Biochemist: The target is a bacterial BRCT domain-containing protein, possibly just one domain of it: MSKVKKSDLQEYVEDQGGSLVKLTNGNYNIRKGDKSINIGKPDSSNKWAEAQLRRAWGDATGIPKPDWL

The starting binder is an antibody Fv: VH: QVQLVQSGAEVKKPGASVKVSCKASGYTSSISLFHWVRQAPGQGLEWMGRIYLKSRDIKYAPRLQDRVTMTRDTSTSTVYMELSSLRSEDTAVYYCARFDYDDYLDMYEQDYWGQGTTVTVSS VL: DVVMTQSPLSLPVTLGQPASISCKSSQSLLDSGGNSRLNWFQQRPGQSPRRLIYKASNRISGVPDRFSGSGSGTDFTLKISRVEAEDVGVYYCMQSFEAPRTFGQGTRLEIK

Here is the predicted structure of the unmutated complex.
């Protein structure tokens, strides 16, 4: 199952003008302006499954889903 | 461990094009982001754009977008910057740069810069 | 484009004394995660630039703790608590809040 490293995701999100924000419950948000999407928790190696990210990725922040998802 | 090695110095005439390469060796992420920055003699730094090694997502500085093309070759971990319609004010050192993020430390651990490529545009 | 303005442009400093460099942006660099997207770079004579500080106040690994960054929004400062001979060079701020990324004019630090 293909996984995405936190560092790659954060680099992309920040390049698009957003932020990757860790919540107190361990979930992460992709945030830009007043908008956010919740992408859930990474695994113990700080990675998300690609399918998890594809399912969570919406239009709310205006950050496009990267072409490698 | 990452090292960025750029192609050698170039002397060009006005109106020509130049293509600078930047080869990454060592560890490289599958979606590594590379920046191109230039510096004219005695001047400050100018961001030219950025390109992902394994993505079609490219962004150019608006001042240069009509003349700059960035490409990559994933099989050799190499990114390229080509500048066309050269003018004397394009005389500069051209740098590629890569920022490395440490997943375990949740911080940027080290940035990598190429050695620079001097491009001289002379009439 | 976000304009980055540095002061002073030339900074002679006595060895062992503190140095302070100001950087102001034409718009807020504060992102939605609460970070100001401001970076500080050092370029020693004849070398490639290197980044010292990211997100206004965080040192890159291996940067001596005599370098510190502060500020938020539009006003930022780089401080060197005790200038050493190896600190000679040009210092640039850069915003990474939006494209195009833009640099300040540079501050030339030299030992007087």
């Amino acid at each position: 199952m293909s996984k995405v490293k936190k560092s790659d995701l954060q680099e992309y999100v920040e390049d698009q003008g957003g932020s990757l924000v860790k919540l107190t419950n361990g979930n992460y948000n992709i945030r830009k302006g007043d908008k956010s999407i919740n992408i859930g928790k990474p695994d113990s190696s700080n990675k998300w499954a690609e399918a998890q990210l594809r399912r969570a990725w919406g239009d709310a922040t205006g950050i496009p889903k990267p072409d490698w998802l | 461990q990452v090292q960025l090695v750029q192609s050698g110095a170039e002397v060009k005439k006005p109106g020509a094009s130049v293509k600078v390469s930047c080869k990454a060796s060592g560890y490289t992420s599958s979606i590594s982001l590379f920046h191109w920055v230039r510096q004219a003699p005695g001047q400050g730094l100018e961001w030219m754009g950025r390109i992902y090694l394994k993505s079609r997502d490219i962004k150019y500085a608006p001042r240069l977008q009509d003349r700059v093309t960035m490409t990559r070759d994933t099989s050799t971990s190499t990114v390229y910057m080509e500048l066309s319609s050269l003018r004397s004010e394009d005389t500069a050192v051209y740098y590629c740069a890569r920022f490395d993020y440490d997943d375990y430390l949740d911080m940027y651990e080290q940035d990598y810069w190429g050695q620079g490529t001097t491009v001289t545009v002379s009439s | 484009d976000v304009v980055m303005t540095q002061s002073p442009l030339s900074l002679p400093v006595t060895l062992g004394q503190p140095a302070s460099i100001s950087c102001k942006s034409s718009q807020s660099l504060l992102d939605s995660g609460g970070n100001s997207r401001l970076n500080w770079f050092q370029q020693r004579p004849g070398q490639s630039p290197r980044r010292l500080i990211y997100k206004a106040s965080n040192r890159i690994s291996g940067v001596p703790d005599r370098f510190s960054g502060s500020g938020s929004g539009t006003d930022f400062t780089l401080k060197i608590s005790r200038v050493e001979a190896e600190d000679v060079g040009v210092y640039y701020c850069m915003q990474s809040f939006e494209a195009p990324r833009t640099f300040g004019q540079g501050t030339r630090l030299e030992i007087k």

Where is the site?

Structural biologist: It centres on a target helix carrying Asp8, Glu11, Glu14 and Asp15, with neighbours including Ser19, Arg31, Asp67 and Trp68. All structures and binding outcomes here are computed predictions, not measurements. Numbering is sequential along each chain, and binder residues are marked heavy or light.

Biochemist: What do heavy p.Ile31Leu and p.Phe99Tyr do in the first trial?

Structural biologist: Heavy Ile31, in CDR-H1, rests against target Asp8 and Trp68; heavy Phe99, in CDR-H3, grazes target Glu11. Predicted binding is essentially unchanged, so the starting design remains the current lead. Both conservative replacements keep those contacts, which probably explains the tie.

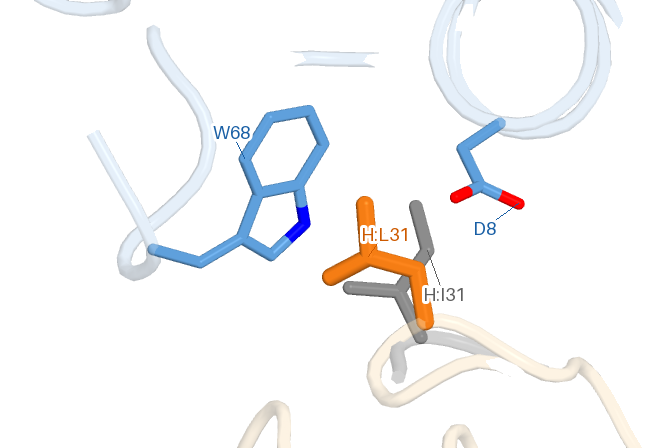
Heavy p.Ile31Leu beside target Asp8 and Trp68, with the old side chain gray, the new orange and target residues blue. Each close-up shows one of several predicted models, with close polar atoms joined by dashes; some don't hold up in repeat predictions, and the text doesn't count them.

Biochemist: And heavy p.Phe99Pro with light p.Phe97Leu?

Structural biologist: The heavy phenylalanine brushes target Glu11, and the light one, in CDR-L3, target Gly17. The modelled interface improves, and both replacements are kept. Their contacts stay marginal, but the heavy Leu33 backbone gains a hydrogen bond to target Glu11, while light Arg101 loses its salt bridge to target Asp15. Proline may favorably restrict CDR-H3, though either replacement could be responsible.

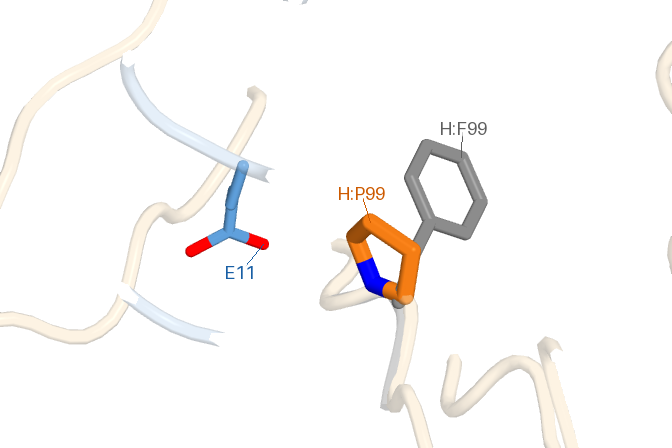
Heavy p.Phe99Pro near target Glu11.

Biochemist: What about heavy p.Ile31Met and p.Arg56Ala with light p.Leu97Asp?

Structural biologist: Heavy Ile31 contacts target Asp8 and Trp68, heavy Arg56 in CDR-H2 hydrogen-bonds through its backbone to target Asp67, and light Leu97 skims target Gly17. The variant severely underperforms in silico and is dropped. It cannot be placed reliably, so contacts offer no explanation.

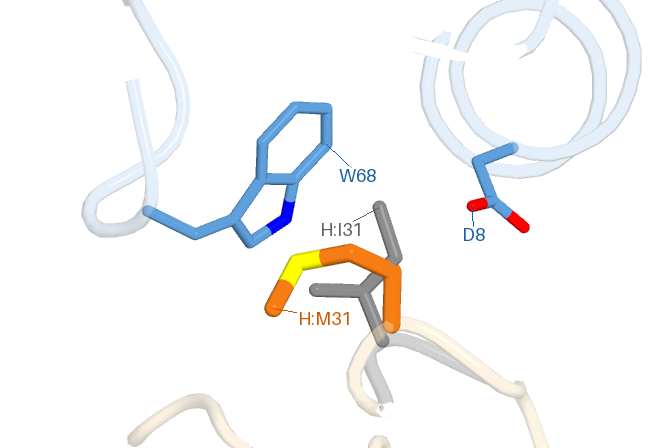
Heavy p.Ile31Met with target Asp8 and Trp68.

Biochemist: How do heavy p.Arg56Pro and light p.Ser32Asn fare?

Structural biologist: Heavy Arg56 has that backbone bond. Light Ser32, in CDR-L1, hydrogen-bonds to target Ser19 and the Arg31 backbone, lying against target Arg31 and Lys32. The modelled interaction gets weaker, so neither stays. Proline, which lacks an amide hydrogen, loses the bond to target Asp67, and asparagine makes only a backbone bond to target Ser19. Either loss could matter, as could two vanished CDR-H1 hydrogen bonds.

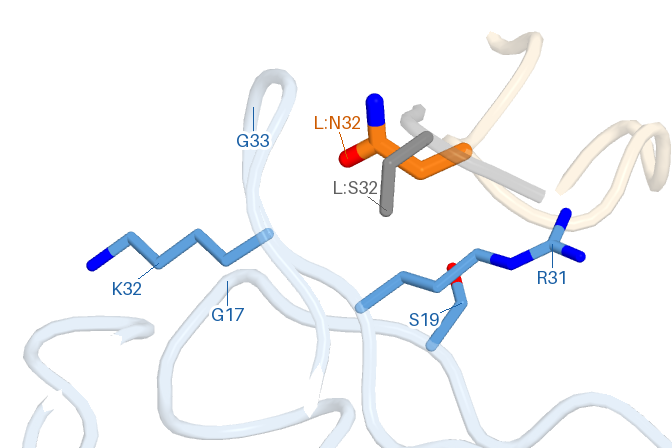
Light p.Ser32Asn among target Ser19, Arg31 and Lys32.

Biochemist: What comes of heavy p.Ser32Tyr and p.Asp100Gly with light p.Ile60Asp?

Structural biologist: Heavy Ser32 just reaches target Glu11; the other two make no lasting target contact. This combination is predicted to improve binding and becomes the current lead. The new residues add no contacts themselves. Heavy Ser30 gains hydrogen bonds to target Lys5 and Asp8, and heavy Asp106 to target Asn46, although some neighbouring contacts go. The benefit seems indirect, perhaps from loops settling differently.

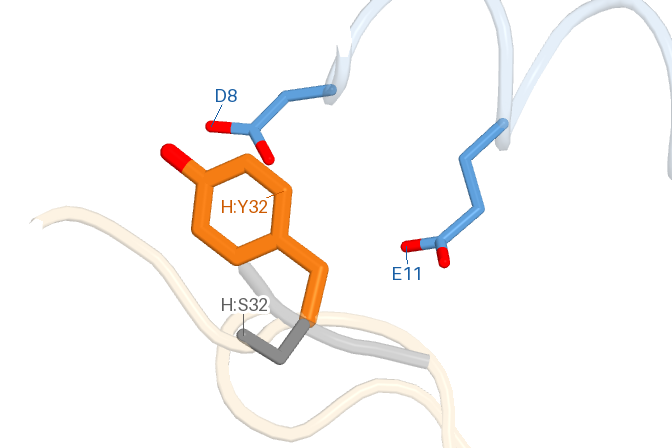
Heavy p.Ser32Tyr near target Asp8 and Glu11.

Biochemist: And heavy p.Tyr101Ser and p.Asp106Asn with light p.Arg37Glu?

Structural biologist: In CDR-H3, heavy Tyr101 contacts target Lys6 and Ser7, and heavy Asp106 pairs with target Lys6 and bonds to Asn46. Light Arg37, in CDR-L1, lies against target Glu14 and hydrogen-bonds to the target backbone at Glu14 and Gly18. The modelled interface deteriorates sharply, and the current lead stands. No trustworthy arrangement emerges. A carboxylate would plausibly repel target Glu14, but all three replacements alter contacting groups.

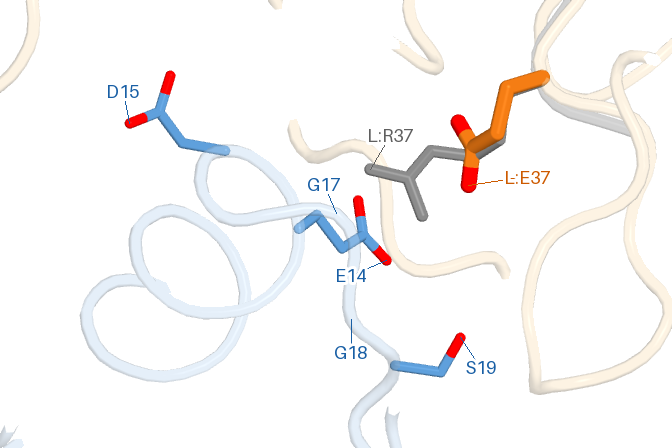
Light p.Arg37Glu, laid onto the earlier design's pose, near target Glu14, Asp15 and Gly18.

Biochemist: What happens with heavy p.Arg56Lys and light p.Arg37Leu?

Structural biologist: The heavy arginine bonds to target Asp67, the light one to target Glu14 and Gly18. The pair is predicted to impair binding greatly and is discarded. Lysine preserves its backbone bond, whereas leucine loses steady contact. Its side chain cannot donate hydrogen bonds to backbone carbonyls, making it the likelier cause.

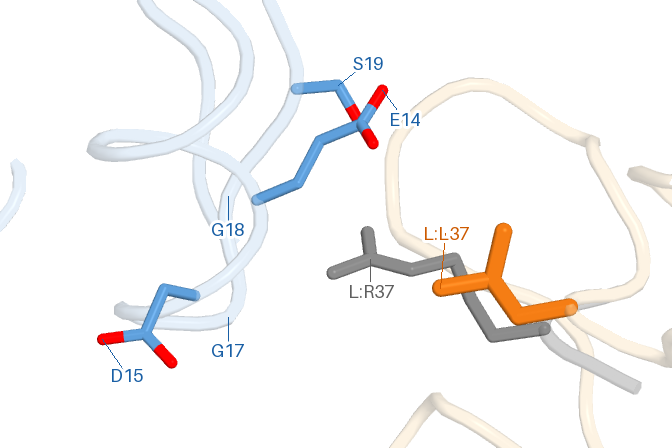
Light p.Arg37Leu near target Glu14, Asp15 and Gly18.

Biochemist: How about heavy p.Asp57Glu and p.Pro99Tyr?

Structural biologist: Heavy Asp57, in CDR-H2, hydrogen-bonds to target Gln16, and heavy Pro99 grazes target Glu11. The modelled interaction gets much weaker; neither is retained. Glutamate loses the bond and only brushes target Tyr12 and Gln16, while tyrosine still grazes target Glu11. The longer acid may fit poorly, and removing proline may loosen the loop.

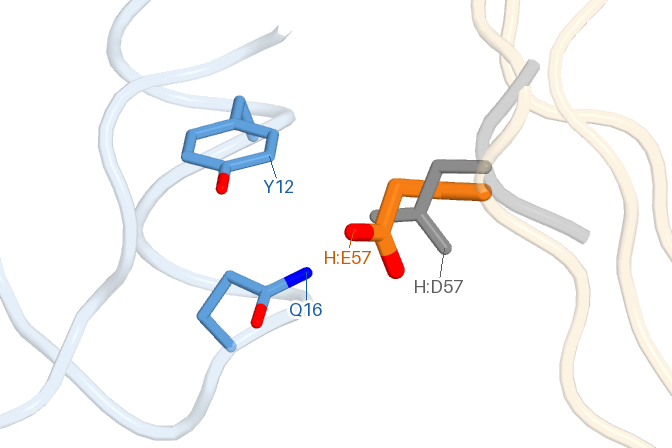
Heavy p.Asp57Glu beside target Tyr12 and Gln16.

Biochemist: And heavy p.Arg56Gln with heavy p.Asp106Glu?

Structural biologist: Heavy Arg56 bonds to target Asp67. Heavy Asp106 nestles against target Lys6 in a salt bridge and bonds to target Asn46. This variant underperforms in silico and is set aside. Those bonds survive, but the close fit against target Lys6 goes, as does the bond from heavy Ser30 to target Lys5. Length may therefore matter alongside charge.

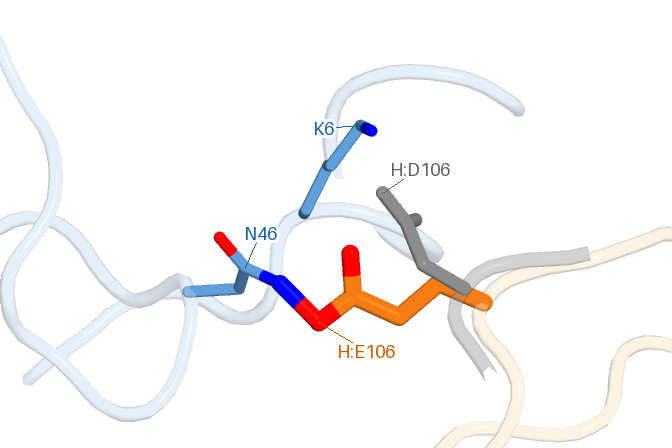
Heavy p.Asp106Glu with target Lys6 and Asn46.

Biochemist: What do heavy p.Leu33Tyr and p.Tyr108Pro do?

Structural biologist: Heavy Leu33 sits against target Glu11 and Asp15, with a backbone bond to the former. Heavy Tyr108 hydrogen-bonds to target Gln10 and Glu14. The modelled interface deteriorates badly, so both are rejected. Without a dependable structure, I can only infer that tyrosine crowds the helix, or that proline removes useful bonds and distorts CDR-H3.

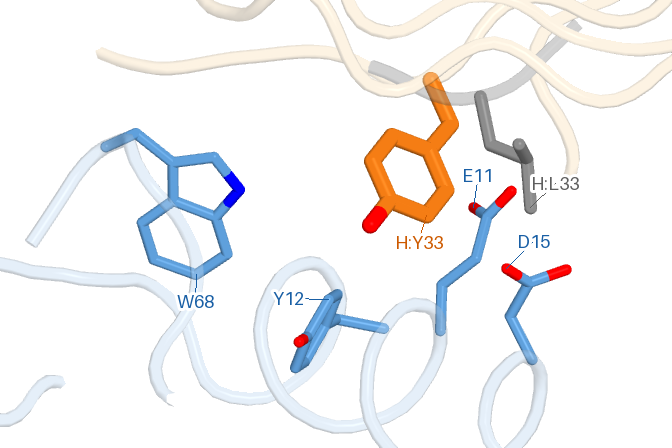
Heavy p.Leu33Tyr with target Glu11, Tyr12, Asp15 and Trp68.

Biochemist: What about heavy p.Arg56Glu and p.Arg98Lys with light p.Arg37Ser?

Structural biologist: These arginines respectively bond to target Asp67, form a salt bridge with target Glu11, and hold the target backbone at Glu14 and Gly18. The modelled interaction becomes far weaker, leaving the current lead unchanged. All those bonds disappear. Serine is probably too short, lysine may lack the right geometry, and glutamate brings like charge toward target Asp67.

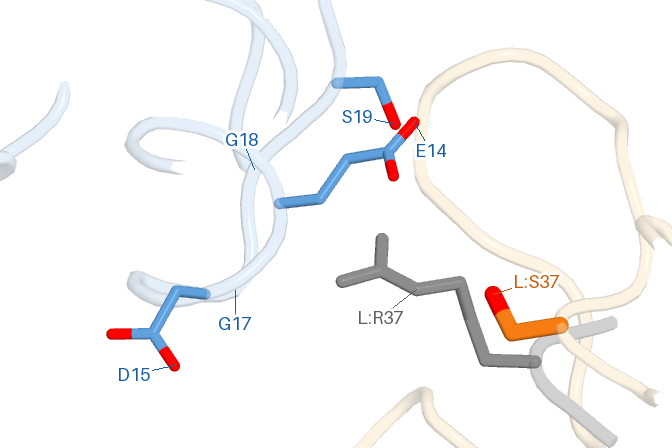
Light p.Arg37Ser near target Glu14, Asp15 and Gly18.

Biochemist: And heavy p.Met107Arg with light p.Ala99Leu?

Structural biologist: Neither original residue, in CDR-H3 and CDR-L3, touches the target consistently. The variant outperforms the current lead in silico and replaces it. Leucine just reaches target Asp15, and light Arg101 regains its salt bridge there and bonds to that residue's backbone. Light Ser32 loses its bond to target Ser19. The new arginine makes no persistent contact, though its charge may suit the acidic helix. The two contributions cannot be separated.

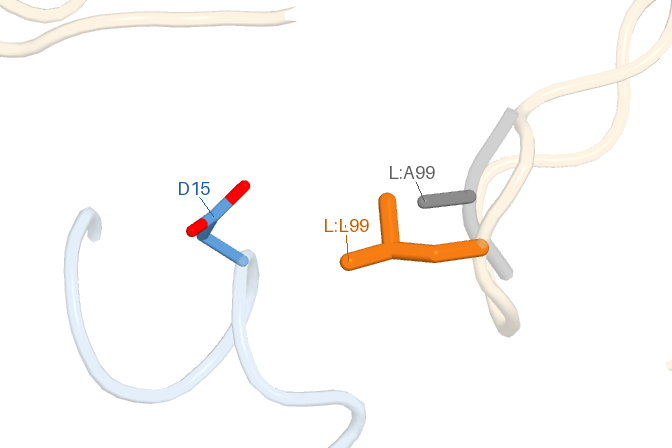
Light p.Ala99Leu beside target Asp15.

Biochemist: How do light p.Ser96Tyr and p.Leu99Asn fare?

Structural biologist: Light Ser96 skims target Glu14, and light Leu99 target Asp15. These replacements are predicted to impair binding and are not kept. Neither new residue holds a contact, light Arg101 loses its bond to the target Asp15 backbone, and heavy Asp57 comes close to that same acid. Repulsion may contribute.

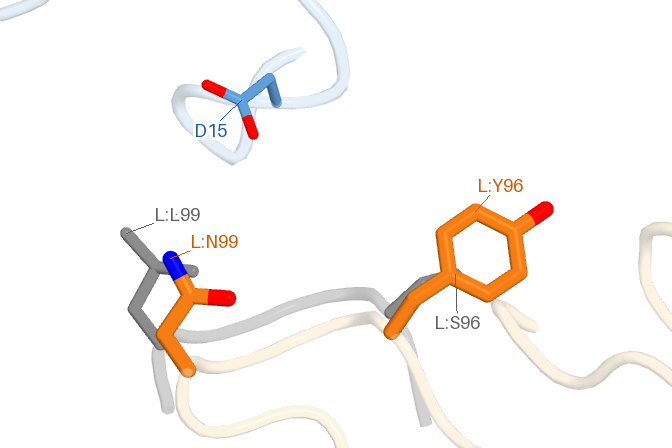
Light p.Ser96Tyr and p.Leu99Asn with target Asp15.

Biochemist: What follows from heavy p.Lys54Arg and light p.Ser36Asn?

Structural biologist: Heavy Lys54, in CDR-H2, brushes target Asp67 and Trp68; light Ser36 has no regular target partner. The modelled interaction holds level, and the current lead stays. Heavy Tyr52 gains contact with target Tyr12, but both new residues remain peripheral, probably explaining the tolerance.

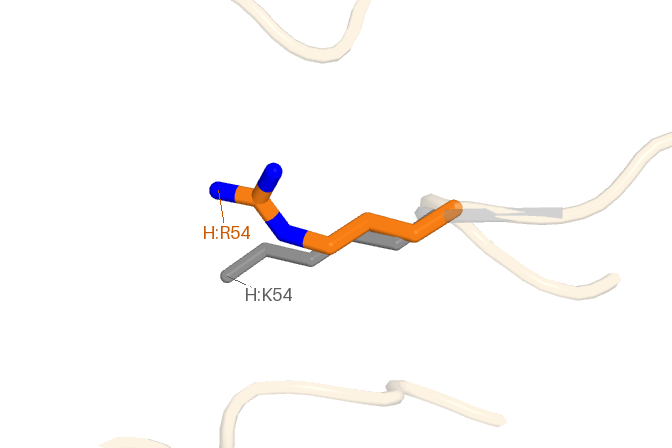
A close-up of heavy p.Lys54Arg.

Biochemist: And heavy p.Pro99Ile with light p.Gly33Leu?

Structural biologist: Heavy Pro99 grazes target Glu11, and the light Gly33 backbone hydrogen-bonds to target Ser19. In silico, the pair underperforms by a wide margin and is dropped. Isoleucine still grazes target Glu11. Leucine lies against target Ser19, Val21 and Arg31 but loses the backbone bond, and heavy Asp103 loses its salt bridge to target Lys5. Replacing proline and glycine may reshape both loops, outweighing the added packing.

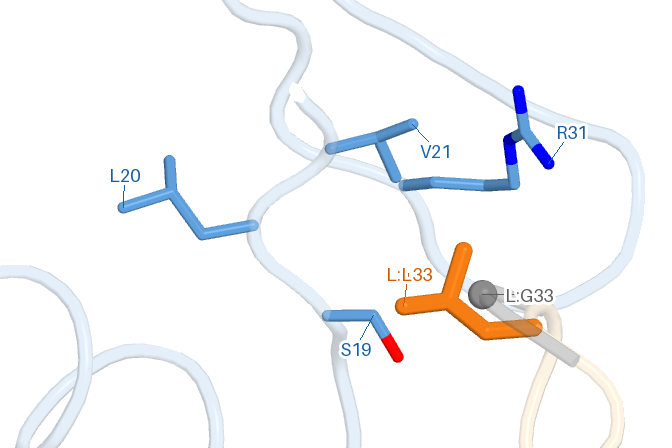
Light p.Gly33Leu among target Ser19, Val21 and Arg31.

Biochemist: What about heavy p.Ser29Asp with heavy p.Lys54Arg?

Structural biologist: Heavy Ser29 now has no stable target contact, and heavy Lys54 only skirts target Asp67 and Trp68. Predicted binding is about the same, so neither is adopted. Contacts are unchanged too, suggesting that these edge positions contribute little.

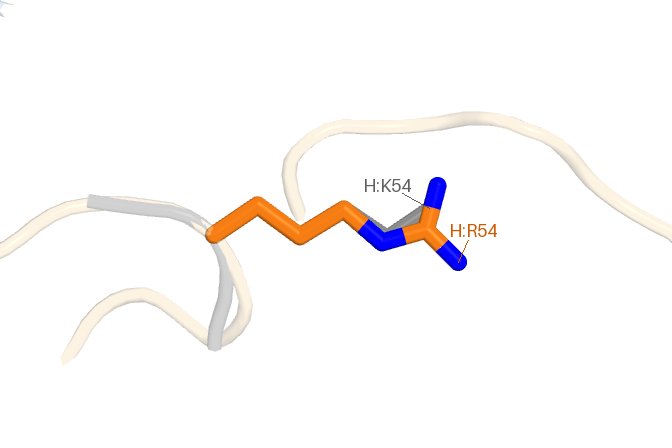
The side chains of heavy p.Lys54Arg.

Biochemist: And heavy p.Tyr32His, p.Ser55Asn and p.Asp106Tyr?

Structural biologist: Heavy Tyr32 brushes target Glu11, heavy Ser55 hydrogen-bonds to target Asp67, and heavy Asp106 pairs with target Lys6. The modelled interface deteriorates, and none is kept. Histidine skims target Asp8 and Glu11, asparagine contacts target Pro66 and bonds to the Asp67 backbone, and tyrosine leans on target Asn46. The lost salt bridge to target Lys6 plausibly outweighs these gains.

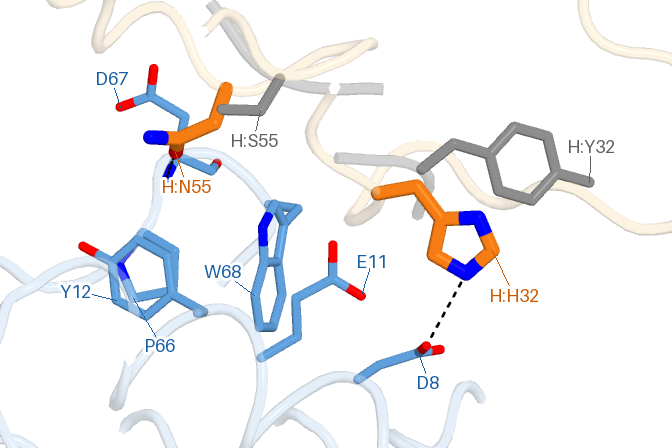
Heavy p.Ser55Asn and p.Tyr32His with target Asp8, Glu11, Pro66 and Asp67.

Biochemist: Which design comes out best overall?

Structural biologist: The one from the twelfth trial: VH: QVQLVQSGAEVKKPGASVKVSCKASGYTSSIYLFHWVRQAPGQGLEWMGRIYLKSRDIKYAPRLQDRVTMTRDTSTSTVYMELSSLRSEDTAVYYCARPGYDDYLDRYEQDYWGQGTTVTVSS VL: DVVMTQSPLSLPVTLGQPASISCKSSQSLLDSGGNSRLNWFQQRPGQSPRRLIYKASNRDSGVPDRFSGSGSGTDFTLKISRVEAEDVGVYYCMQSLELPRTFGQGTRLEIK

It carries heavy p.Ser32Tyr, p.Phe99Pro, p.Asp100Gly and p.Met107Arg, plus light p.Ile60Asp, p.Phe97Leu and p.Ala99Leu. It far outperforms the start in silico, with a confidently predicted interface.

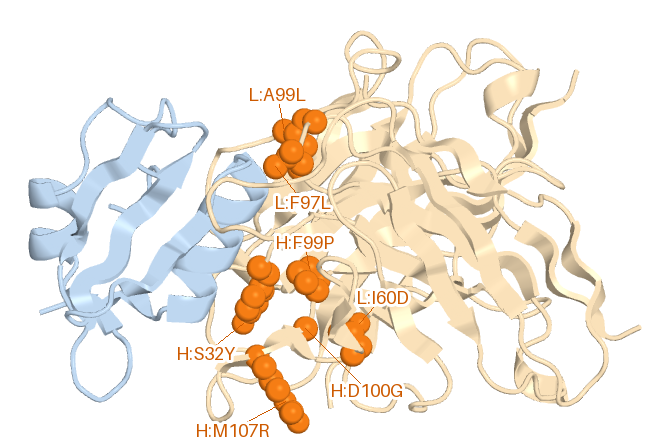
The final complex, with the target pale blue, the binder pale orange and side chains differing from the start as orange spheres.

Biochemist: So what does this target want from a binder?

Structural biologist: The predictions favor positive charges and hydrogen-bond donors along the acidic helix: heavy Arg50, heavy Tyr52 and light Arg101 at target Asp15, and light Arg37, light Lys55 and heavy Tyr108 at target Glu14. They favor short acids at heavy 103, 106 and 57, facing target Lys5, Lys6 and Gln16 respectively. Aliphatic side chains at heavy 31 and 33 supply packing, while small residues at light 32 and 33 fit beside target Arg31 and Ser19.

The predicted gains come from positions with little direct contact, in combinations that include proline at heavy 99 and glycine at heavy 100. Every trial replacing light Arg37, heavy Arg56, heavy Asp106 or heavy Pro99 underperforms in silico, though always with other replacements present. The predictions thus favor tuning the surrounding loops while avoiding longer acids, extra bulk in tight positions, and trading polar bonds for packing.